Client: The site I want to cover is a patch of beta sheet where leucines and alanines lie among lysines and acidic residues. How does a binder bury the greasy part without stranding those charges away from water? The target is a ubiquitin-like domain-containing protein from Anolis, and the binder is a 93-residue helical miniprotein.

Target sequence: MAMRLHFKMLTGEVHTLTVSPNHTMWEVKVLLERKMGCRRYHQKLAAEAGSGIDLRDASSVASCGLHSGDTLALLVKVEEPIPIFLRNDRGHLRAYQVMPSEAVADFKARVQQQEHVQAGQYWLLYEGKPLENGSLADYGIAPEGTIYLKLRVRGG

Starting binder: QSKSDKIFKEFLEQFKLYLKKFKKGGLHSPSGRKKYERFKKKVYKFMRVFNIDGFPEVERLLKRVEKKDDKKDDKDDKDDDDDDKKKKKRKKQ

In silico complex, binder last:
């Protein structure tokens, strides 16, 4: 059954979504991201009728005790760019300004353009972990942290 | 860093951004004062809903805006009569 939920920001601005009781709060945040352009990772939701703060992402709309017509408070984080470094396979160090929420795929596209490498020919490492999916923040990349570019060995 | 600390920092940044709109002298008219009082109610509701401890800091910032209003000229008393997006009456008298 479709449900209508209202999302109220501190300004009083209201956004309305039609959702399913079976949607998870994560899926609701994805829908809000589509509608508003704010990253799902930066959204905090709390029910006005309930006592739960920052509703769990894995919880369904129904399990949070929400009903059609309910209003949730929406808080969106302000994010600042951070400086990081990229060290290529030749030892050269280049500075980048990144948003922690930047998708790894988007960051890789910037690296490909700046470092003249092609998709599939390299990987990026931070503290020994390859960057593959999600955001830079998912890997705990700190300000002034160093990401290492490694070329893939052909035929190995 | 706890969830409460992150939520408080995010709230405070948003609160300060929106409070700036009222620092532009929006308190001089009955319409502007009404919008400010609604904003204050929303702020306290948000703090309760998000379980934010910071009432003294928020009150200090609110009172600072209120004190500055006592010294302002009444030249700019009109922004927007209506908070509701469905009703667009942006008239200056």
């Amino acid at each position: 059954m479709a449900m209508r939920l209202h999302f109220k920001m501190l300004t009083g601005e209201v956004h309305t979504l039609t959702v399913s009781p079976n949607h998870t709060m994560w899926e609701v945040k994805v829908l809000l991201e589509r509608k508003m352009g704010c990253r799902r990772y930066h959204q905090k939701l709390a029910a006005e009728a309930g006592s739960g703060i920052d509703l769990r992402d894995a919880s369904s709309v129904a399990s949070c005790g929400l009903h059609s017509g309910d209003t949730l408070a929406l808080l969106v984080k302000v994010e600042e760019p951070i400086p990081i470094f990229l060290r290529n396979d030749r030892g050269h160090l280049r500075a980048y300004q990144v948003m922690p929420s930047e998708a790894v795929a988007d960051f890789k596209a910037r690296v490909q353009q700046q470092e003249h490498v092609q998709a599939g020919q390299y990987w990026l490492l931070y503290e020994g972990k390859p960057l593959e999916n999600g955001s830079l923040a998912d890997y705990g990349i700190a300000p002034e942290g160093t990401i290492y570019l490694k070329l893939r060995v052909r035929g190995g | 860093q706890s969830k409460s600390d992150k939520i408080f920092k995010e709230f405070l940044e948003q609160f300060k951004l929106y409070l700036k709109k009222f620092k532009k002298g929006g308190l001089h008219s009955p319409s502007g004062r009404k919008k400010y009082e609604r904003f204050k109610k929303k702020v306290y509701k948000f703090m309760r809903v998000f379980n934010i401890d910071g009432f003294p800091e928020v009150e200090r910032l609110l009172k600072r805006v209120e004190k500055k209003d006592d010294k302002k000229d009444d030249k700019d008393d009109k922004d927007d009569d209506d908070d509701d997006k469905k009703k667009k009456k942006r008239k200056k008298q």

Consultant: The starting design meets it with two helices. Helix 1 lays F11 against target L10 and L75, while helix 2 sets F46, V49 and F50 across the strands. Every structure and outcome here is computed, not measured. Each mutant is built on the incumbent, the best design so far, and compared with it.

Client: What about F to L at position 50?

Consultant: Binder F50 rests against target K44, L45, A46, A73 and L75. Leucine is predicted to weaken binding, so F50 stays. The mutant has no reliable placement on the target, but I infer that a smaller side chain underfills the space over the alanines.

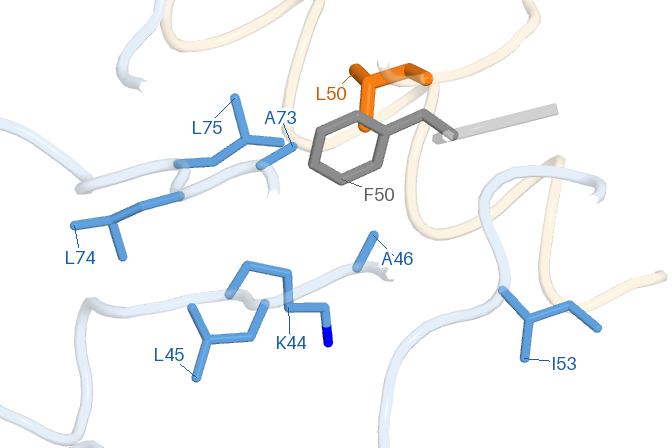
F to L at binder position 50 near target K44, L45, A46, A73 and L75, with the old side chain gray, the new one orange and target residues blue. The close-ups each come from a single predicted structure, whose polar contacts are dashed; the text counts only contacts that most of the models share.

Client: And I to V at position 7, F to R at position 15 and F to H at position 46, together?

Consultant: Binder I7 touches target K44, F15 grazes target L10, and F46 covers target K8, M9, L10, A73 and L74. The combination is predicted to weaken binding and is dropped. Its docking is uncertain. Lost nonpolar surface may be responsible, though no single change can be blamed.

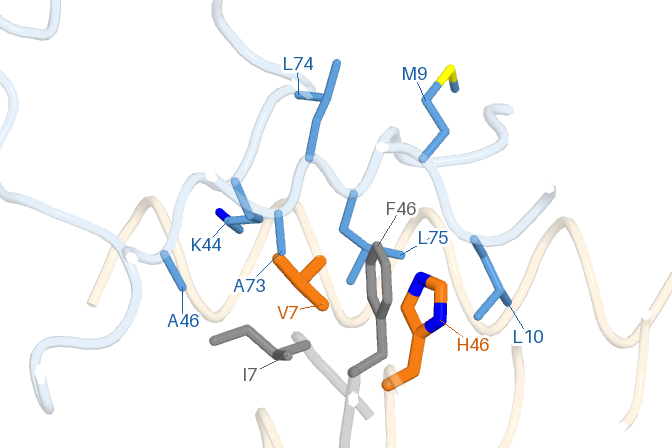
F to H at position 46 and I to V at position 7, overlaid on the earlier pose, near target M9, L10, K44, A73 and L75.

Client: What does Y to I at position 18 do?

Consultant: Binder Y18 lies against target T11. This change is predicted to strengthen binding greatly, and the mutant becomes the incumbent. I18 reaches both target L10 and T11. Elsewhere, binder E10 gains a salt bridge to target K44, while binder Q14 loses its hydrogen bond to the target V76 backbone. A compact, branched hydrocarbon probably fits this loop better than a long phenol.

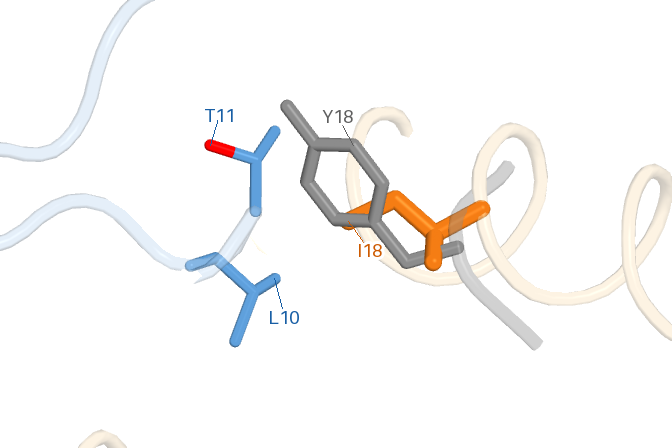
Y to I at position 18, beside target L10 and T11.

Client: How about I to V at position 7 alone?

Consultant: Binder I7 leans on target K44. Valine is predicted to weaken binding, so I7 remains. V7 still touches that lysine, so the contacts offer no clear explanation; perhaps the missing carbon leaves a looser fit.

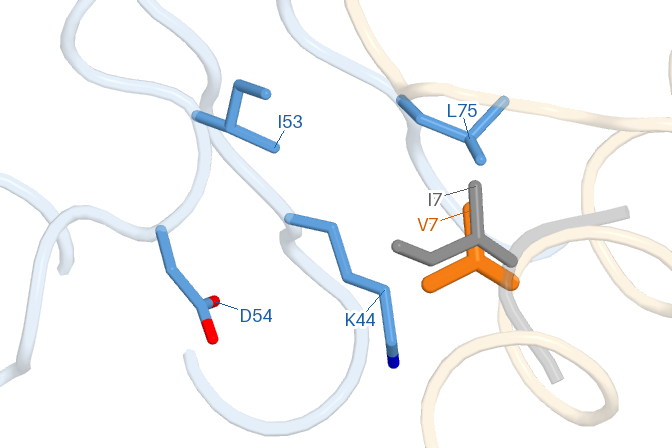
I to V at position 7, near target K44, I53, D54 and L75.

Client: Suppose we combine E to G at position 13, K to H at position 42 and F to N at position 50?

Consultant: Binder E13 and K42 only brush target V78 and G12, respectively, while F50 spans target K44 to A46 and A73 to L75. These changes are predicted to weaken binding sharply, and none is kept. No dependable complex emerges. I suspect the small polar amide at 50, although glycine could also loosen helix 1.

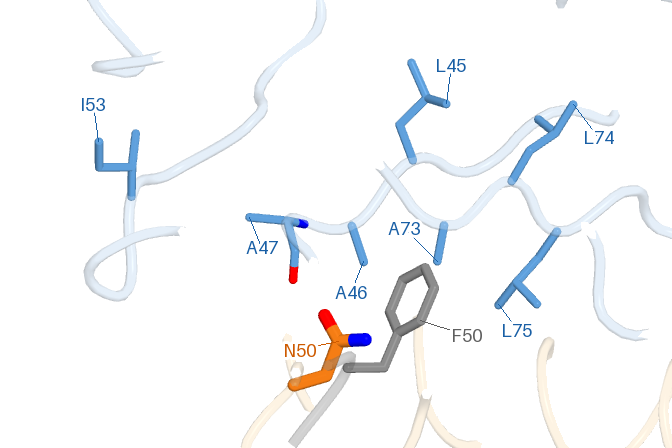
F to N at position 50, near target L45, A46, A73, L74 and L75.

Client: What happens with F to D at position 39?

Consultant: Binder F39 makes only glancing contact with target L10. Aspartate is predicted to weaken binding severely, and the incumbent stands. The bound arrangement becomes unclear. The ring may support the binder's own helix packing, where a charge would be costly.

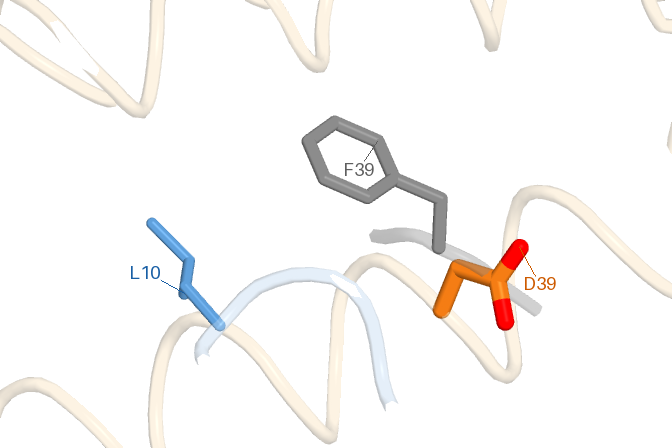
F to D at position 39, beside target L10.

Client: And K to R at position 6?

Consultant: Binder K6 sits near target K44, a like charge. Predicted binding is essentially unchanged, so K6 stays. R6 makes no lasting target contact, and exchanging one positive residue for another presumably offers little.

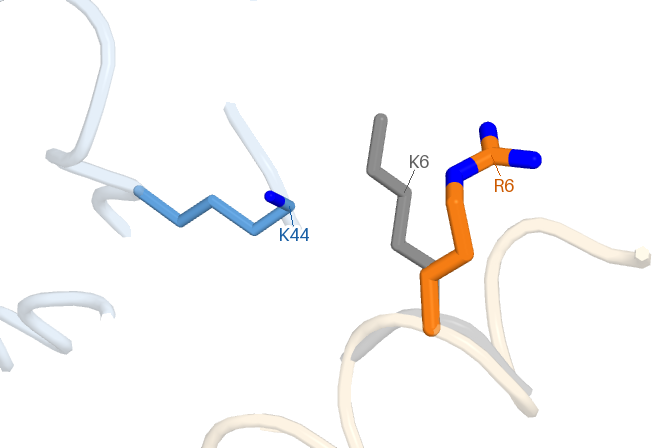
K to R at position 6, beside target K44.

Client: What of F to V at position 15, I to H at position 18 and F to L at position 46?

Consultant: Binder F15 skims target L10, I18 meets target L10 and T11, and F46 covers target M9, L10 and A73 to L75. The set is predicted to weaken binding greatly and is discarded. With no trustworthy placement, I can only infer that it strips too much hydrophobic bulk from around target L10.

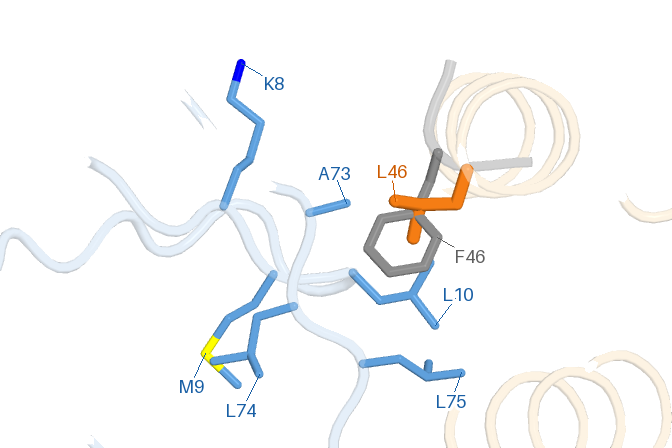
F to L at position 46, near target K8, M9, L10, A73, L74 and L75.

Client: How does K to L at position 91 fare?

Consultant: Binder K91, in helix 4, has no persistent target partner. Modelled binding stays about level, and the change is not adopted. L91 finds no partner either, which likely explains the indifference.

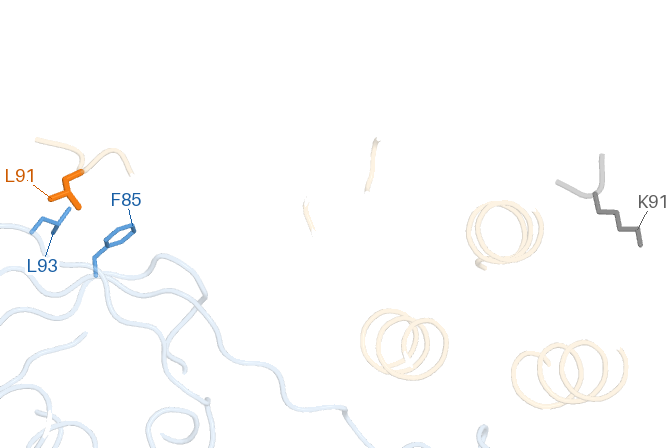
K to L at position 91, with the old binder overlaid on the new pose and target F85 and L93 drawn.

Client: Consider K to T at position 42, N to Q at position 51 and K to R at position 92.

Consultant: Binder K42 grazes target G12, N51 grazes target I53, and K92 has no regular contact. Together the changes are predicted to strengthen binding, and all three enter the incumbent. T42 settles against target L10, while Q51 and R92 hold no steady partners. Binder F46 picks up target K8, and binder V49 trades target A73 for A47. Threonine's methyl group may help enclose the target leucine, but its contribution is not isolated.

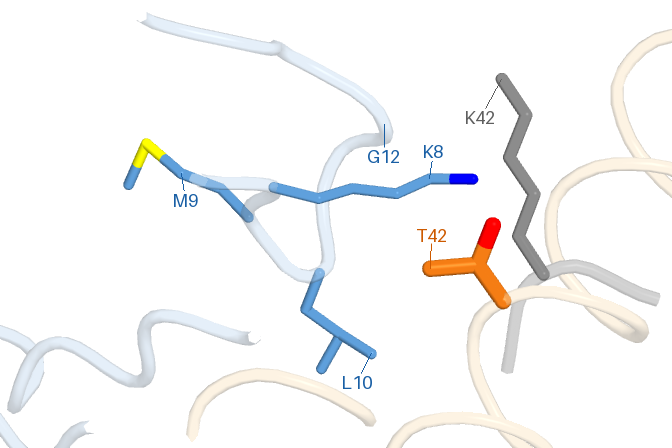
K to T at position 42, near target K8, M9, L10 and G12.

Client: What about F to V at position 15 by itself?

Consultant: Binder F15 lightly touches target L10. Valine is predicted to weaken binding, so F15 is retained. V15 keeps that light touch, and binder Q14 gains contact with target L75 and a hydrogen bond to the target V76 backbone. Those contacts don't explain the loss; the ring may brace neighboring binder side chains.

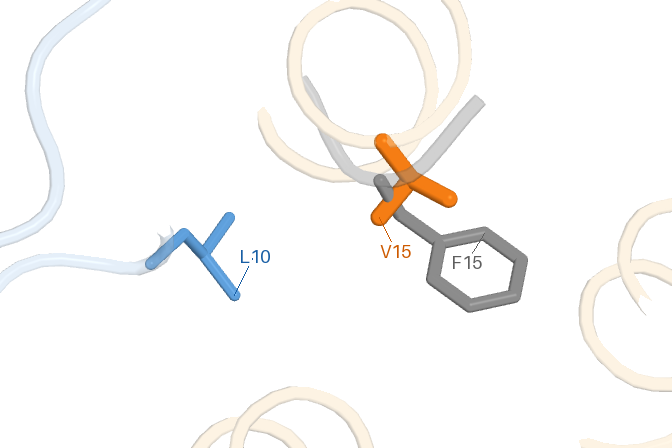
F to V at position 15, beside target L10.

Client: And F to H at position 11, E to V at position 13 and F to V at position 50?

Consultant: Binder F11 bridges target L10 and L75, E13 brushes target V78, and F50 covers target K44 to A46, A73 and L75. This mutant is predicted to weaken binding drastically and is set aside. Its position on the target is unresolved. Losing two central phenyl rings is a plausible cause, though their shares cannot be separated.

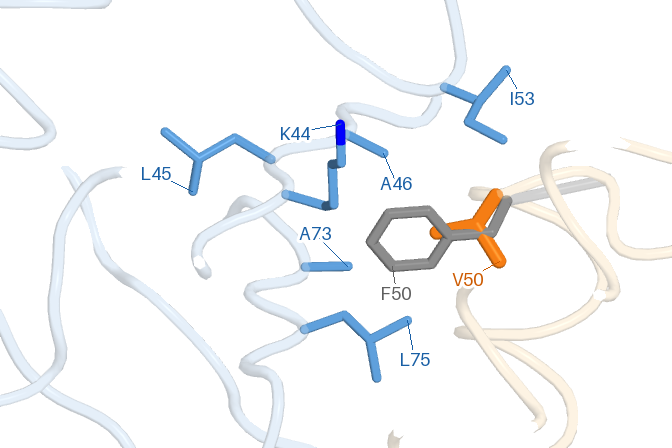
F to V at position 50, near target K44, L45, A46, A73 and L75.

Client: What follows from F to V at position 15, I to H at position 18 and K to D at position 45?

Consultant: Binder F15 skims target L10, I18 rests on target L10 and T11, and K45 just reaches target E48. Predicted binding hardly moves, so the incumbent holds. V15 and H18 touch the target loop only lightly, and binder F11 and Q14 lose target L10, but D45 forms a salt bridge with target K8. Among other shifts, binder Q14 gains target L75 and K77. The new charge pair may offset poorer packing, though D45 never appears alone.

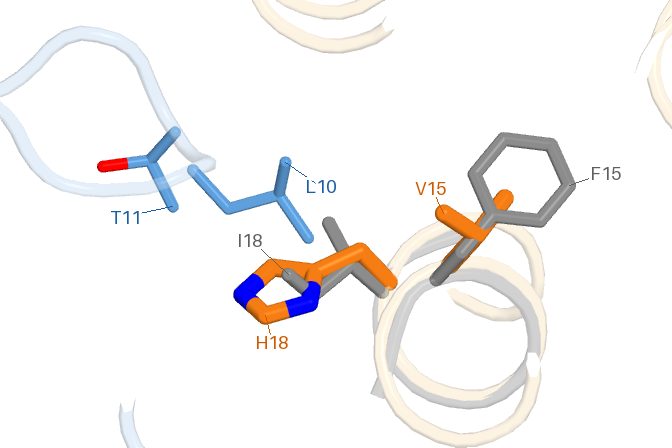
I to H at position 18 and F to V at position 15, with the old binder overlaid on the new pose, beside target L10 and T11.

Client: How about F to E at position 39?

Consultant: Binder F39 sits at the fringe of target L10. Glutamate is predicted to weaken binding greatly, and F39 stays. E39 merely brushes target T11. As with aspartate, I infer that a carboxylate cannot replace the ring's nonpolar support.

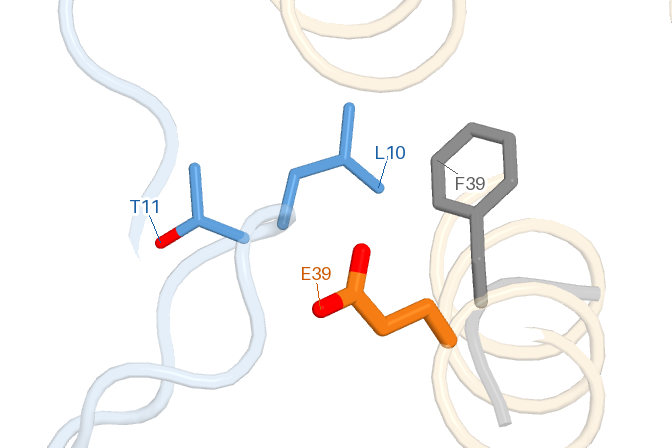
F to E at position 39, near target L10 and T11.

Client: And L to R at position 17?

Consultant: Binder L17 lies against target V78. The prediction shows no real change in binding, so L17 remains. R17 keeps the contact, probably through its hydrocarbon stem. Binder Q14 exchanges its contact with target L10 for a hydrogen bond to the target V76 backbone.

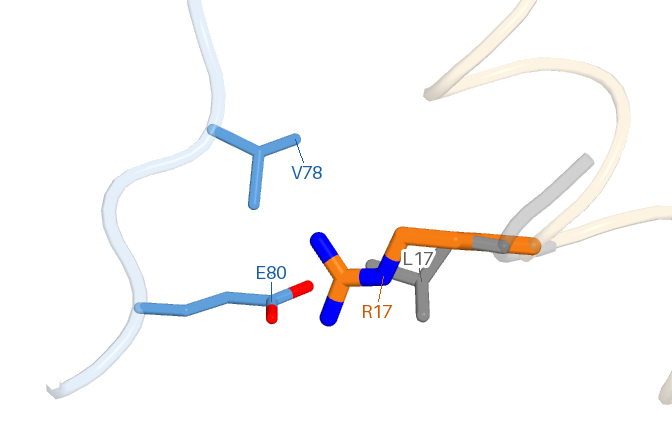
L to R at position 17, near target V78 and E80.

Client: What does E to R at position 10 do?

Consultant: Binder E10 forms a salt bridge with target K44 and touches target K77. Reversing the charge is predicted to weaken binding, so E10 is kept. R10 hydrogen-bonds to the target H42 backbone and contacts target V76 and K77. That apparently cannot repay losing the salt bridge and placing a positive charge near two lysines.

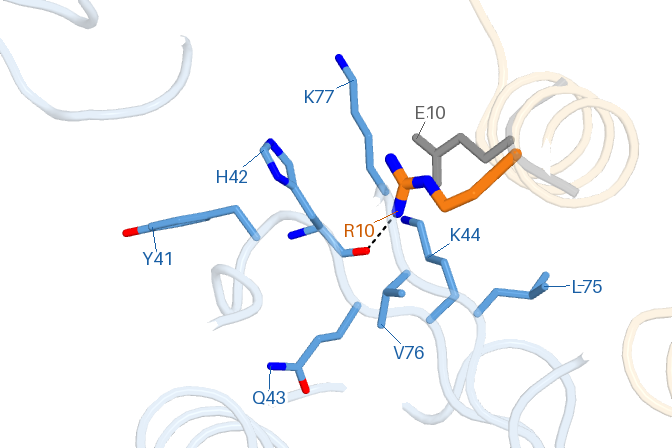
E to R at position 10, near target H42, K44, V76 and K77.

Client: What about F to Y at position 11?

Consultant: Binder F11 nestles against target L10 and L75. Tyrosine is predicted to weaken binding by a wide margin and is not carried forward. Y11 touches the same leucines, and binder Q14 gains the hydrogen bond to the target V76 backbone, so the contacts leave the loss unexplained. Burying a hydroxyl among leucines may be the cost.

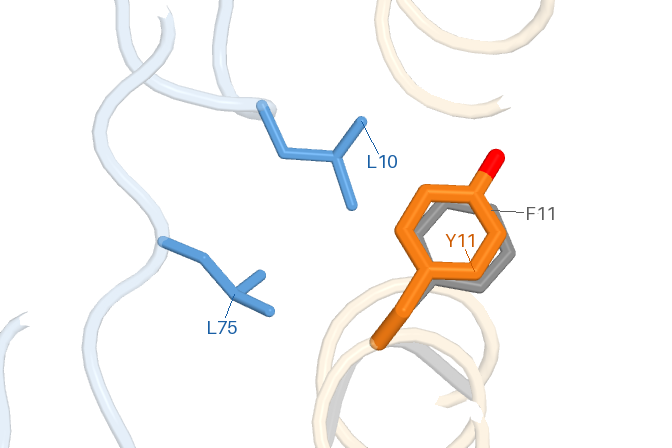
F to Y at position 11, beside target L10 and L75.

Client: Which design comes out best overall?

Consultant: The one carrying Y to I at position 18, K to T at position 42, N to Q at position 51 and K to R at position 92. Together these are predicted to strengthen binding greatly over the start, with a confidently modelled interface.

Final binder: QSKSDKIFKEFLEQFKLILKKFKKGGLHSPSGRKKYERFKKTVYKFMRVFQIDGFPEVERLLKRVEKKDDKKDDKDDKDDDDDDKKKKKRKRQ

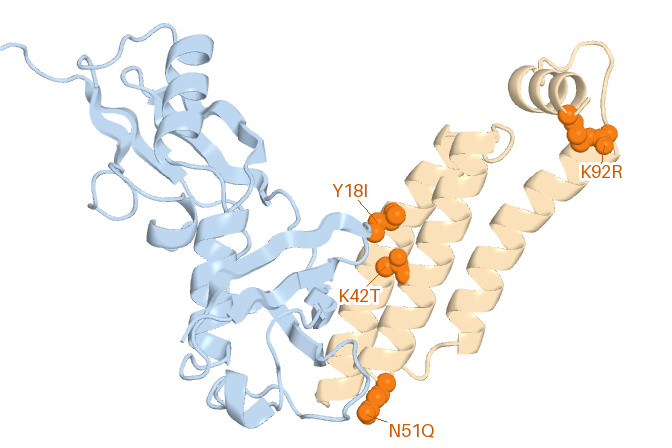
The whole final complex, with the target pale blue, the binder pale orange and side chains that differ from the start as orange spheres.

Client: So what does this target want from a binder?

Consultant: The predictions favor a nonpolar center, with binder F11 against target L10 and L75, and F46 and F50 across the strands. Single changes support phenylalanine at 11 and 50, while the case for 46 rests on contacts and combined changes. Around target L10, they favor compact, hydrophobic I18, possibly helped by T42, with binder F15 and F39 retained despite their slight contact. Near target K44, they favor isoleucine at binder position 7 and an acid at 10.

Binder positions 6, 17 and 91 tolerate the changes tried, and an acid at 45 facing target K8 remains an unproven option. The predictions argue against shrinking the central rings, adding polarity at 11, placing an acid at 39 or making position 10 positive.